The target is a glycosyltransferase family 2 protein from Candidatus Aenigmatarchaeota archaeon.

Target sequence: MATIVIPACNEAAKISKTLKHTPKKYNVIVVDDGSSDSTAKIVSGLGFECIQLKKNMGKGYACRIGAEHADSEIVFMDADAQFSANDIPKFIKTLKHYDIVLGERIAGIPLQRRAANRLAAWLVSRITKRKFRDVLCGFRAIKKSRFFELELKRNGYEFESEMLIKAVRKGMNIGTVPVTVHYDRIKGMTVGKSIWLGIYLVKEALKPFKISRQ

Starting minibinder sequence: SEEEEAEAVTKGYEKLEKEMEETLDNLERRVKKAKKEDKKLLKELVKRYKEAQEIVAVAHMMIDLAMSQ

In silico complex, binder last:
């Protein structure tokens, strides 16, 4: 049985739409990452399990908390109504043959977000020596045992890149599925997200040379 | 502020890029002075360091693009 883990922070406007068509045969856990709006109240009022964190700990932290409570298969999905729950079965089916299944947002990406996404994908691909097209997609599935085998430690948005980098380094197989997207035209990669992702990726690229300093 | 944080990070990238260029220059001088049996290993180190330098430059560009939005 699969668990849908939905990290959320200040998504009161979009969380109902995100949950609207979630298949009832799956367990759904919303991890409220210290929202200051009515996000958690809305989730509970709709009858979904909600784990409320006392303060914002970051998307990666929220995802790890949700994974601890998950079944043997985990599907992460963002709370911003970007994705369709109708795509969840694609992930579950594909996960039978892979350790990790990454969603690919192929069409409809706004021009501003496409440039930043392409640079991030290029960076991760260069670091791992493996081609990736969309490393920022939060819609992905993984076997629970494999998730904890990765020993993921990043708390912010670099979490998604950490997962792919560590998965490649451990020899895990990674599949992809195309996903339907409903973009908000305003949501490009923010300056803050770019900073944290860039710092993490630079650290990973320089790691061999820090060892040589000793 | 977000603008002050971004400026500080940009200056950090510029400093890192300068330090990496200095390190690369030192490595390339070591290649020139190395004995024949050591040159292959040192050339491989230079190649890997240039790859890391490229990654740093692209990460810097990603932040610049985000700030231009």
């Amino acid at each position: 049985m699969a668990t849908i883990v939905i990290p959320a922070c200040n998504e009161a406007a979009k969380i109902s739409k995100t949950l609207k068509h979630t298949p009832k045969k799956y367990n759904v856990i919303v991890v409220d990452d210290g929202s200051s709006d009515s996000t958690a109240k809305i989730v509970s009022g709709l009858g979904f399990e909600c784990i409320q964190l006392k303060k914002n700990m970051g998307k990666g932290y929220a995802c790890r908390i949700g994974a601890e409570h998950a079944d043997s298969e985990i599907v992460f999905m963002d709370a911003d109504a970007q994705f369709s729950a109708n795509d969840i079965p694609k992930f579950i089916k594909t996960l039978k043959h892979y350790d990790i299944v990454l969603g690919e947002r192929i069409a409809g990406i706004p021009l501003q977000r496409r440039a930043a996404n392409r640079l991030a994908a290029w960076l991760v691909s260069r670091i791992t020596k493996r081609k990736f097209r969309d490393v920022l997609c939060g819609f992905r599935a993984i076997k629970k045992s494999r998730f904890f085998e990765l020993e993921l430690k990043r708390n912010g948005y670099e979490f998604e890149s950490e997962m792919l980098i560590k998965a490649v380094r451990k020899g895990m197989n990674i599949g992809t599925v195309p996903v339907t997207v409903h973009y908000d035209r305003i949501k490009g990669m923010t300056v803050g997200k770019s900073i944290w992702l860039g710092i993490y990726l630079v650290k990973e690229a320089l790691k061999p040379f820090k060892i040589s300093r000793q | 502020s977000e603008e002050e944080e971004a400026e500080a990070v940009t200056k950090g990238y510029e400093k890192l890029e300068k330090e990496m260029e200095e390190t690369l220059d030192n490595l390339e001088r070591r290649v020139k002075k190395a004995k024949k049996e050591d040159k292959k290993l040192l050339k491989e180190l230079v190649k890997r360091y240039k790859e890391a330098q490229e990654i740093v430059a692209v990460a810097h560009m990603m932040i610049d693009l985000a700030m231009s939005q």

All structures and outcomes here are computed predictions, not measurements.

## Trial 1: Val9Ala

Val9, in the binder's first helix, rests against the target's Ile195. With the starting design as the baseline, what does Val9Ala do?

Result: The substitution is predicted to be beneficial and enters the baseline. Alanine still reaches Ile195. Elsewhere, binder Leu65 gains contact with target Ala115, while binder Ile63 leaves target Ser194. A smaller side chain may let the helix settle more comfortably.

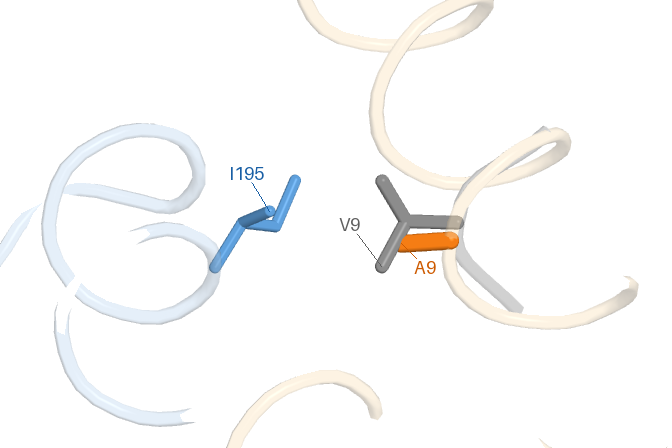
Val9Ala beside Ile195, with the old side chain in gray, the new one in orange and target residues in blue. The close-ups each come from a single predicted structure, whose polar contacts are dashed; the text goes by what most predictions agree on, which may be fewer bonds.

## Trial 2: Glu2Ala, Tyr13Phe, Leu16Glu, Tyr49Trp

In the first helix, Glu2 touches target Val191, Tyr13 meets Val202 and hydrogen-bonds to the Gly198 backbone, and Leu16 lies against Leu206. In the second, Tyr49 contacts target Phe209. How do Glu2Ala, Tyr13Phe, Leu16Glu and Tyr49Trp fare together?

Result: Predicted binding is weaker, and the baseline stands. Phe13 and Trp49 keep their packing partners, but the hydrogen bond is gone, Ala2 and Glu16 only graze the target, and binder Met20 loses Leu206. Removing the hydroxyl or placing a charge beside a leucine could each be costly.

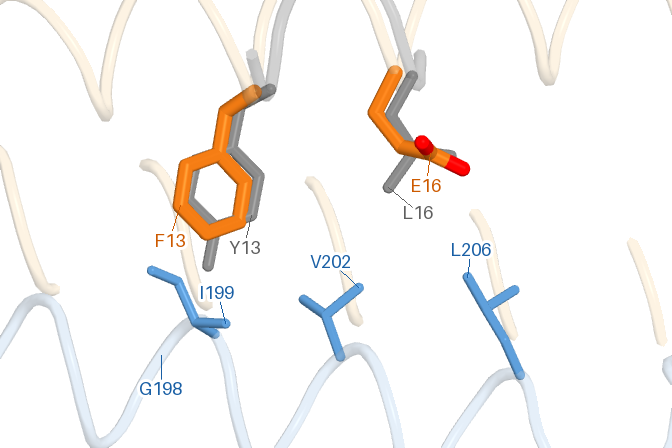
Tyr13Phe and Leu16Glu with target Gly198, Ile199, Val202 and Leu206.

## Trial 3: Ala9Leu

The binder's Ala9 sits against target Ile195. What happens when Ala9Leu puts a larger hydrophobic side chain there?

Result: This is predicted to be highly damaging and is discarded. The binder no longer has a reliable placement on the target. Since alanine also outperforms valine, space here is probably tight.

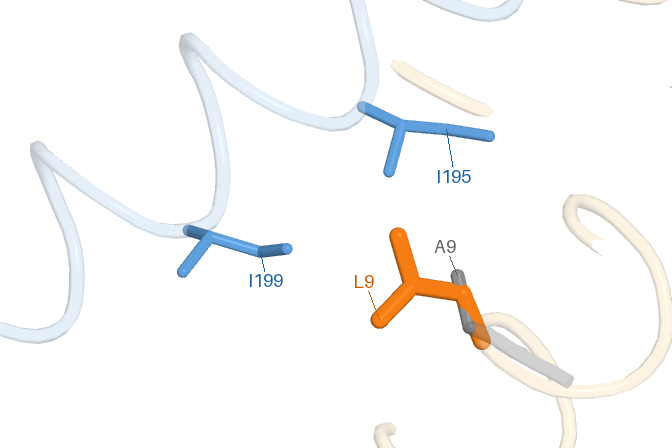
Ala9Leu near target Ile195 and Ile199.

## Trial 4: Tyr49Trp

Tyr49, in the binder's second helix, leans on target Phe209. What does Tyr49Trp do alone?

Result: It is predicted to be neutral, so tyrosine stays. Tryptophan keeps the aromatic contact, while binder Met20 again loses target Leu206. Either ring seems to serve, which suggests that the penalty in trial 2 involves the other substitutions.

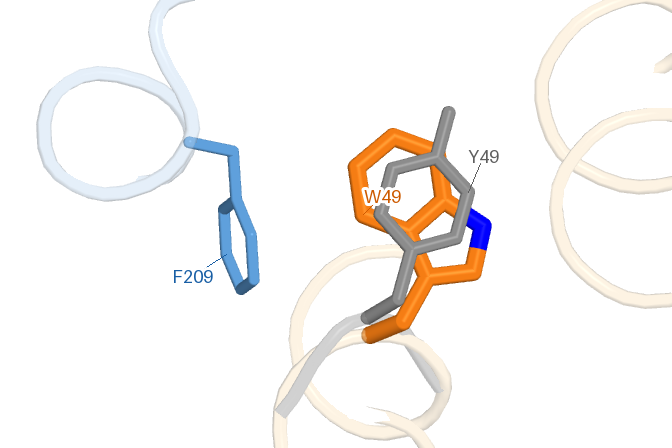
Tyr49Trp next to target Phe209.

## Trial 5: Met62Trp

Met62, in the second helix, lies among the target's Leu119, Ala120, Leu123 and Leu197. How does Met62Trp change the prediction?

Result: Predicted binding is much stronger, and Trp62 joins the baseline. It keeps methionine's partners and adds target Ala116, Ser194 and Gly198. The broad indole ring probably fills this largely hydrophobic pocket between target helices more completely. The gain comes despite lost contacts between binder Ala9 and target Ile195 and between binder Val58 and target Leu119, and the loss of Tyr13's hydrogen bond to Gly198.

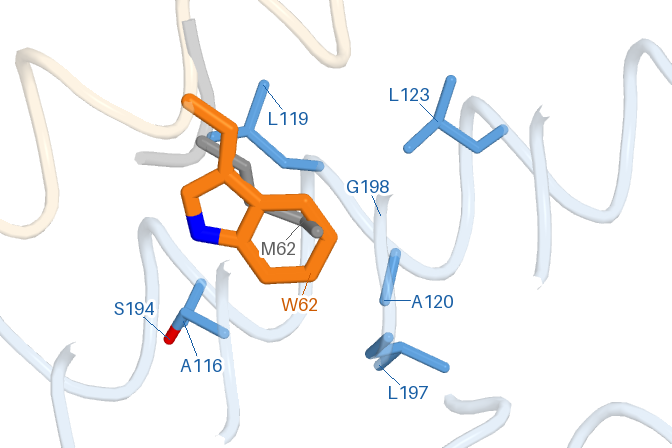
Met62Trp among target Ala116, Leu119, Ala120, Leu123, Ser194, Leu197 and Gly198.

## Trial 6: Glu2Asp, Tyr13Phe, Ala52Val, Trp62Thr

Binder Glu2 touches target Val191, and Tyr13 contacts Val202 while now hydrogen-bonding to the Ile199 backbone. Ala52 meets target Phe209, and Trp62 occupies its pocket. What follows from Glu2Asp, Tyr13Phe, Ala52Val and Trp62Thr?

Result: The combination is predicted to be severely harmful and is dropped. No dependable binding arrangement emerges. Threonine would leave much of the pocket empty, a plausible cause, though the other substitutions may contribute.

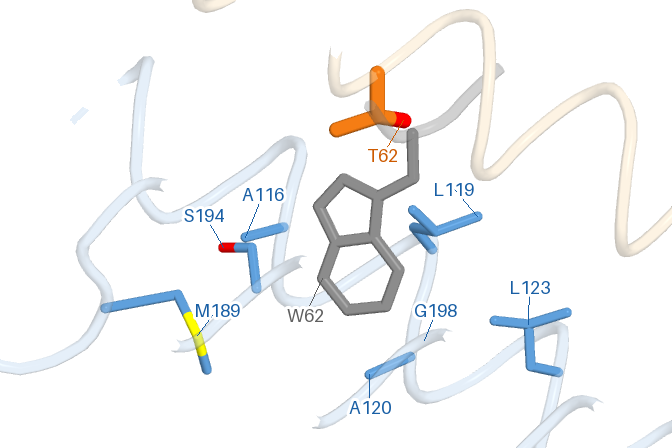
Trp62Thr with target residues including Leu119, Ala120, Leu123 and Ser194.

## Trial 7: Thr10Ile, Thr23Ile, Arg48Gln, Glu51Gln

Thr10 and Thr23, in the first helix, have no consistent target partners. In the second, Arg48 lies against target Phe209 and Glu51 forms a salt bridge with Lys129. What is the joint effect of Thr10Ile, Thr23Ile, Arg48Gln and Glu51Gln?

Result: The set is predicted to be advantageous and is carried forward. Ile23 meets target Leu206, Phe209 and Lys210, both glutamines contact Phe209, and Ile10 brushes Ile195.

The binder also shifts. Its Glu5 hydrogen-bonds to target Thr190, and both Glu5 and Ala9 reach Gly192. Meanwhile Glu2 leaves Val191, and Tyr13 gives up Val202 and its backbone hydrogen bond. Extra packing around Phe209 may outweigh the lost salt bridge, but no single substitution can be credited.

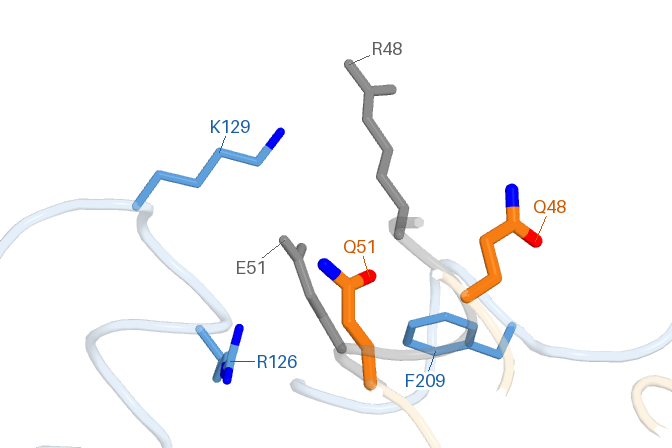
Glu51Gln and Arg48Gln with target Arg126, Lys129 and Phe209.

## Trial 8: Gln48Glu, Gln51Glu, Ala52Val, Val58Ile

Gln48, Gln51 and Ala52 of the second helix all touch target Phe209, while Val58 contacts Leu119, Trp122 and Leu123. How does the design respond to Gln48Glu, Gln51Glu, Ala52Val and Val58Ile?

Result: Predicted binding is far weaker, with no trustworthy model of the complex, and the baseline is retained. Negative charges beside the phenylalanine ring may be unfavorable, or the larger hydrophobic residues may crowd the interface. These effects cannot be separated here.

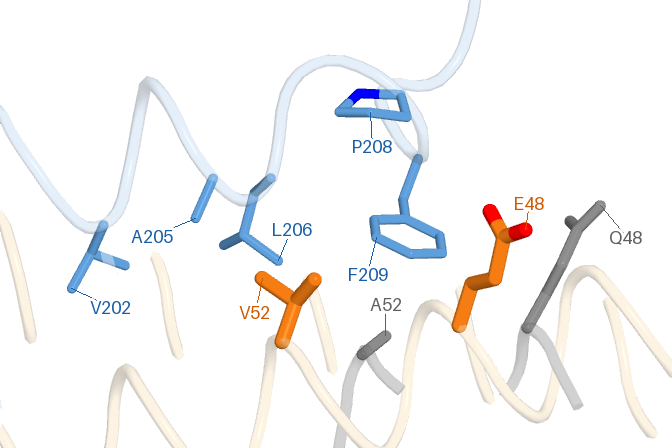
Ala52Val and Gln48Glu, overlaid on the baseline pose, near target Ala205, Leu206 and Phe209.

## Trial 9: Ile63Phe

Ile63, next to the binder's Trp62, rests on target Ile195. What comes of Ile63Phe?

Result: It is predicted to be strongly deleterious, so isoleucine remains. The binder's position becomes uncertain. Both residues are hydrophobic, which points to shape: a rigid ring may not fit where the branched chain does.

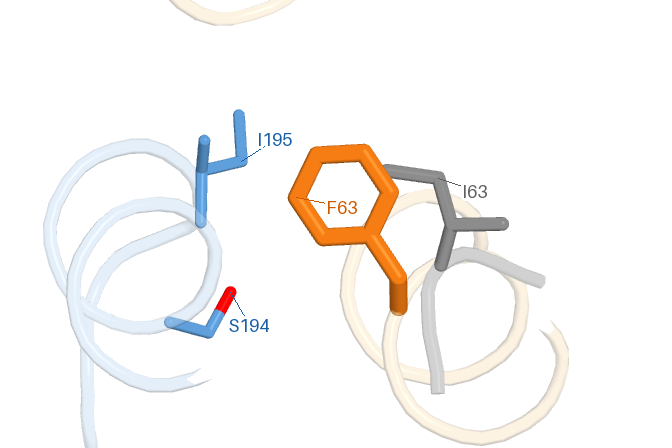
Ile63Phe beside target Ser194 and Ile195.

## Trial 10: Ala6Ile

Ala6, early in the first helix, only skims target Val191 and Gly192. Does Ala6Ile make a difference?

Result: The substitution is predicted to be tolerated, without a clear gain, and is not kept. Isoleucine makes fuller contact with Val191. There seems to be room at this edge of the interface, but little reward for filling it.

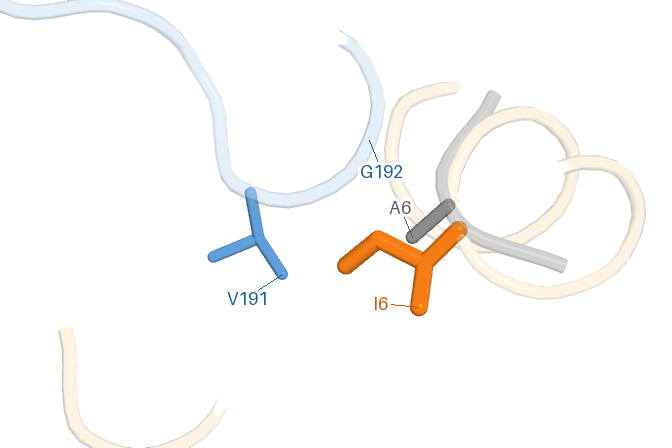
Ala6Ile near target Val191 and Gly192.

## Trial 11: Asn26Asp

Asn26, late in the first helix, touches Ile211 in a target loop. What is the effect of Asn26Asp, which keeps the size and adds a negative charge?

Result: Predicted binding is much weaker, and asparagine stays. The model cannot settle on a bound position. A carboxylate may be costly to shield from water beside isoleucine, though this one contact hardly explains so large an effect.

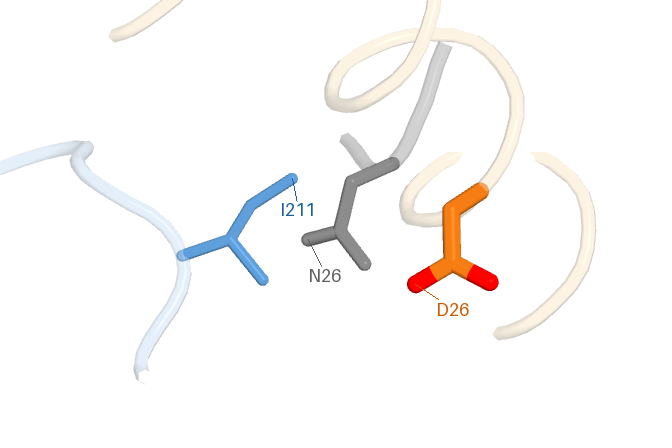
Asn26Asp, overlaid on the baseline pose, beside target Ile211.

## Trial 12: Asp64Asn

Asp64, in the second helix, makes no lasting contact with the target. What happens when Asp64Asn removes its charge?

Result: The change is predicted to be very harmful and is set aside. No credible docking remains. Target contacts do not explain this; the aspartate might matter to the binder's own structure.

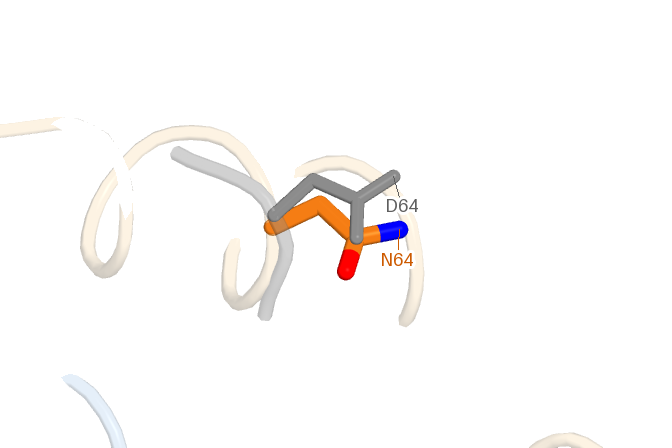
Asp64Asn, with no target residue close enough to be drawn.

## Trial 13: Trp62Met

Binder Trp62 now contacts target Leu119, Ala120, Leu123, Leu197, Gly198 and Leu201, and hydrogen-bonds to the Ser194 backbone. How does Trp62Met, a return to the starting residue, turn out?

Result: The reversal is predicted to be highly deleterious, so tryptophan is retained. The complex loses its well-defined arrangement. Methionine supports a bound pose in earlier designs, but it is slimmer and its side chain cannot donate that hydrogen bond. The shifted interface seems to depend heavily on the indole.

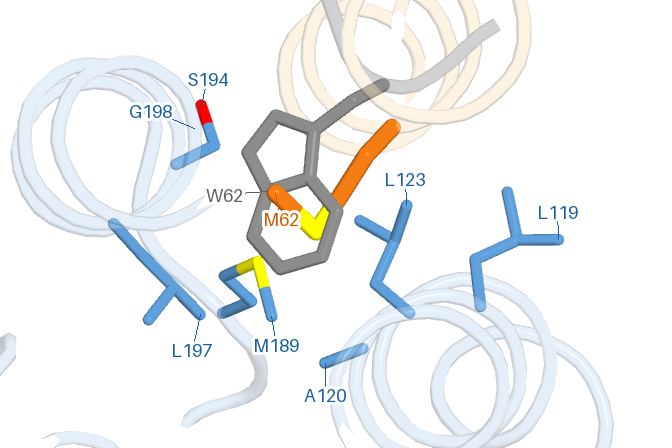
Trp62Met with target residues including Leu119, Leu123, Ser194 and Leu197.

## Trial 14: Tyr13Phe

The binder's Tyr13 now lies against target Ile199. What does Tyr13Phe, which removes only the hydroxyl, do by itself?

Result: Predicted binding is far weaker, the binder's placement is unresolved, and tyrosine stays. The hydroxyl appears to matter, although it has no steady hydrogen bond to the target in this baseline. Phe13 still allows a pose in trial 2, so the size of the penalty may depend on the surrounding design.

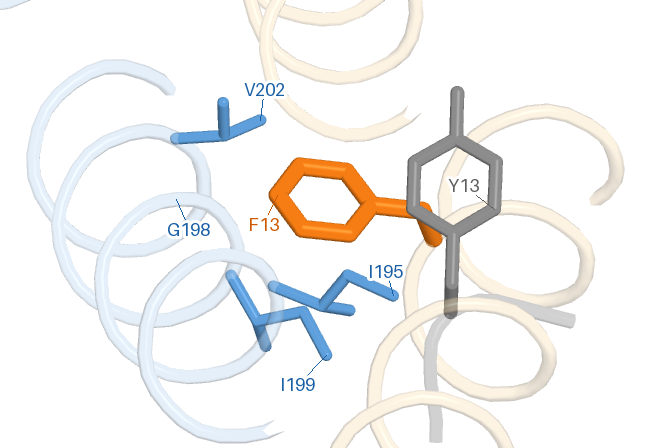
Tyr13Phe, overlaid on the baseline pose, with target Ile195, Gly198, Ile199 and Val202.

## Trial 15: Ala9Thr, Gln48Val, Ala52Trp, Met67Ile

Binder Ala9 nestles against target Gly192, Ile195 and Trp196. Gln48 and Ala52 contact target Phe209, and Met67 lightly touches Val191 and Ile195. How do Ala9Thr, Gln48Val, Ala52Trp and Met67Ile perform together?

Result: They are predicted to be severely damaging and are not adopted. No convincing bound model results. Enlarging two alanines that already touch the target could force the surfaces apart, though neither substitution is isolated.

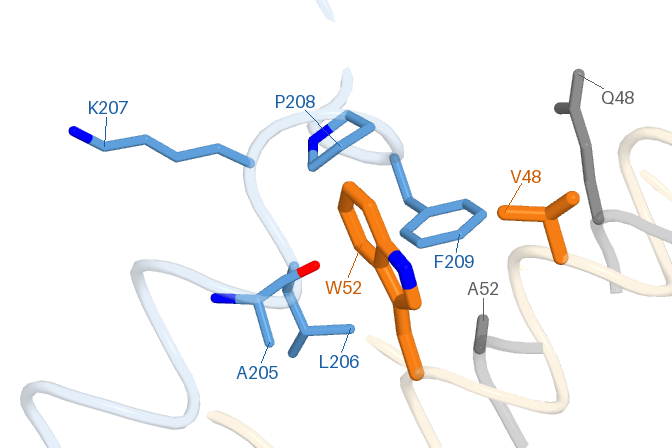
Ala52Trp and Gln48Val, overlaid on the baseline pose, near target Ala205, Leu206 and Phe209.

## Trial 16: Ala8Glu

Ala8, in the first helix, has only marginal contact with target Trp196. What does Ala8Glu bring?

Result: It is predicted to be harmless but no real improvement, leaving the baseline unchanged. Glutamate is just as loosely associated with Trp196. The position probably faces enough solvent to accommodate a charge.

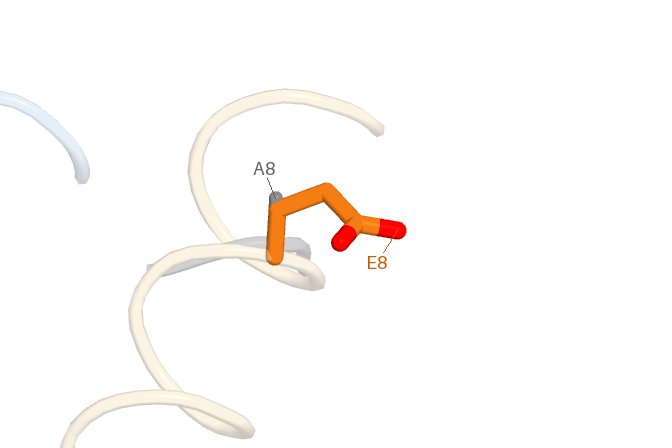
Ala8Glu, with no target residue near enough to be shown.

## Trial 17: Tyr13Asp

The ring of binder Tyr13 rests on target Ile199. What happens with the short, acidic side chain of Tyr13Asp?

Result: This is predicted to be strongly harmful and is rejected. The binder has no reliable bound orientation. Aspartate removes the ring and brings a charge to a hydrophobic surface. Taken with Tyr13Phe, this suggests that neither polarity nor a ring alone replaces tyrosine.

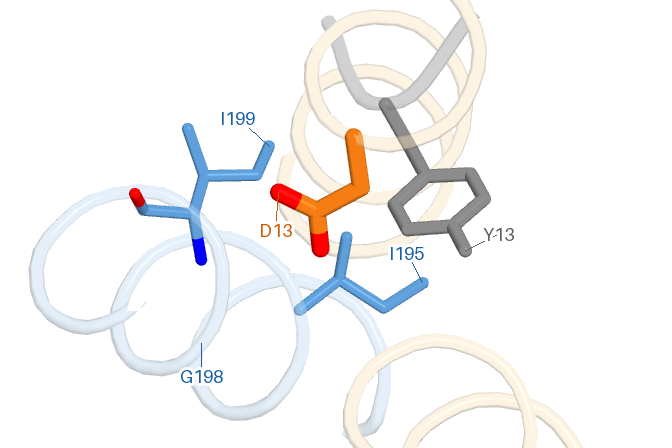
Tyr13Asp, overlaid on the baseline pose, with target Ile195, Gly198 and Ile199.

## Trial 18: Ala9Val, Leu16Val, Glu19Ala, Leu27Glu

Along the first helix, Ala9 contacts target Gly192, Ile195 and Trp196, and Leu16 contacts Ile199, Val202 and Lys203. Glu19 just reaches target Lys203, and Leu27 grazes Phe209. What is the outcome of Ala9Val, Leu16Val, Glu19Ala and Leu27Glu?

Result: Predicted binding is much weaker, with no well-supported pose, and the baseline holds. Valine at position 9 undoes the helpful change of trial 1. Shortening Leu16 or making position 27 charged could also cost packing, so the cause is uncertain.

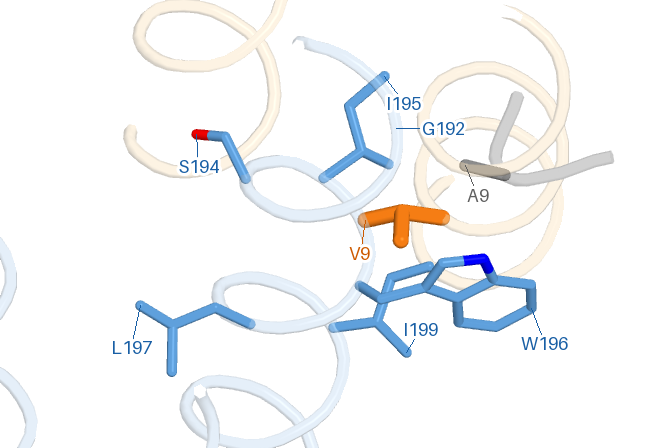
Ala9Val, overlaid on the baseline pose, with target residues including Gly192, Ile195 and Trp196.

## What does this target want from a binder?

The best design is the one from trial 7, carrying Val9Ala, Thr10Ile, Thr23Ile, Arg48Gln, Glu51Gln and Met62Trp. Its interface is confidently modelled, and its predicted binding is much stronger than that of the starting design.

Final sequence: SEEEEAEAAIKGYEKLEKEMEEILDNLERRVKKAKKEDKKLLKELVKQYKQAQEIVAVAHMWIDLAMSQ

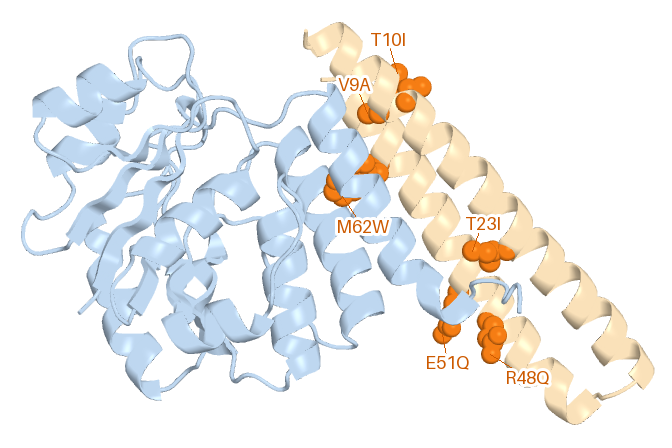
The final complex, with the target in pale blue, the binder in pale orange and side chains that differ from the start as orange spheres.

The predictions favor two helices laid across a mostly hydrophobic surface. The clearest preference is for tryptophan at binder position 62, filling the pocket lined by target Leu119, Leu123, Leu197 and Leu201 and hydrogen-bonding to the Ser194 backbone. They also favor a small alanine at position 9 against target Gly192, Ile195 and Trp196, tyrosine at 13 against Ile199, and isoleucine over phenylalanine at 63 against Ile195.

Around target Phe209, the favored arrangement is uncharged: binder Ile23, Gln48, Gln51 and Ala52, supported as a group and not individually. Binder Leu16, Met20, Ile55 and Val58 extend the hydrophobic contact. Modelled salt bridges join binder Glu5 to target Lys193 and binder Glu54 to target Arg126, though neither is tested by substitution.

The predictions argue against more bulk at position 9, less bulk at 62, replacing Tyr13, adding a negative charge at 26 or removing it at 64. Every set that enlarges Ala52 also fares badly. Positions 6, 8 and 49 accept the substitutions tried, with no clear predicted benefit.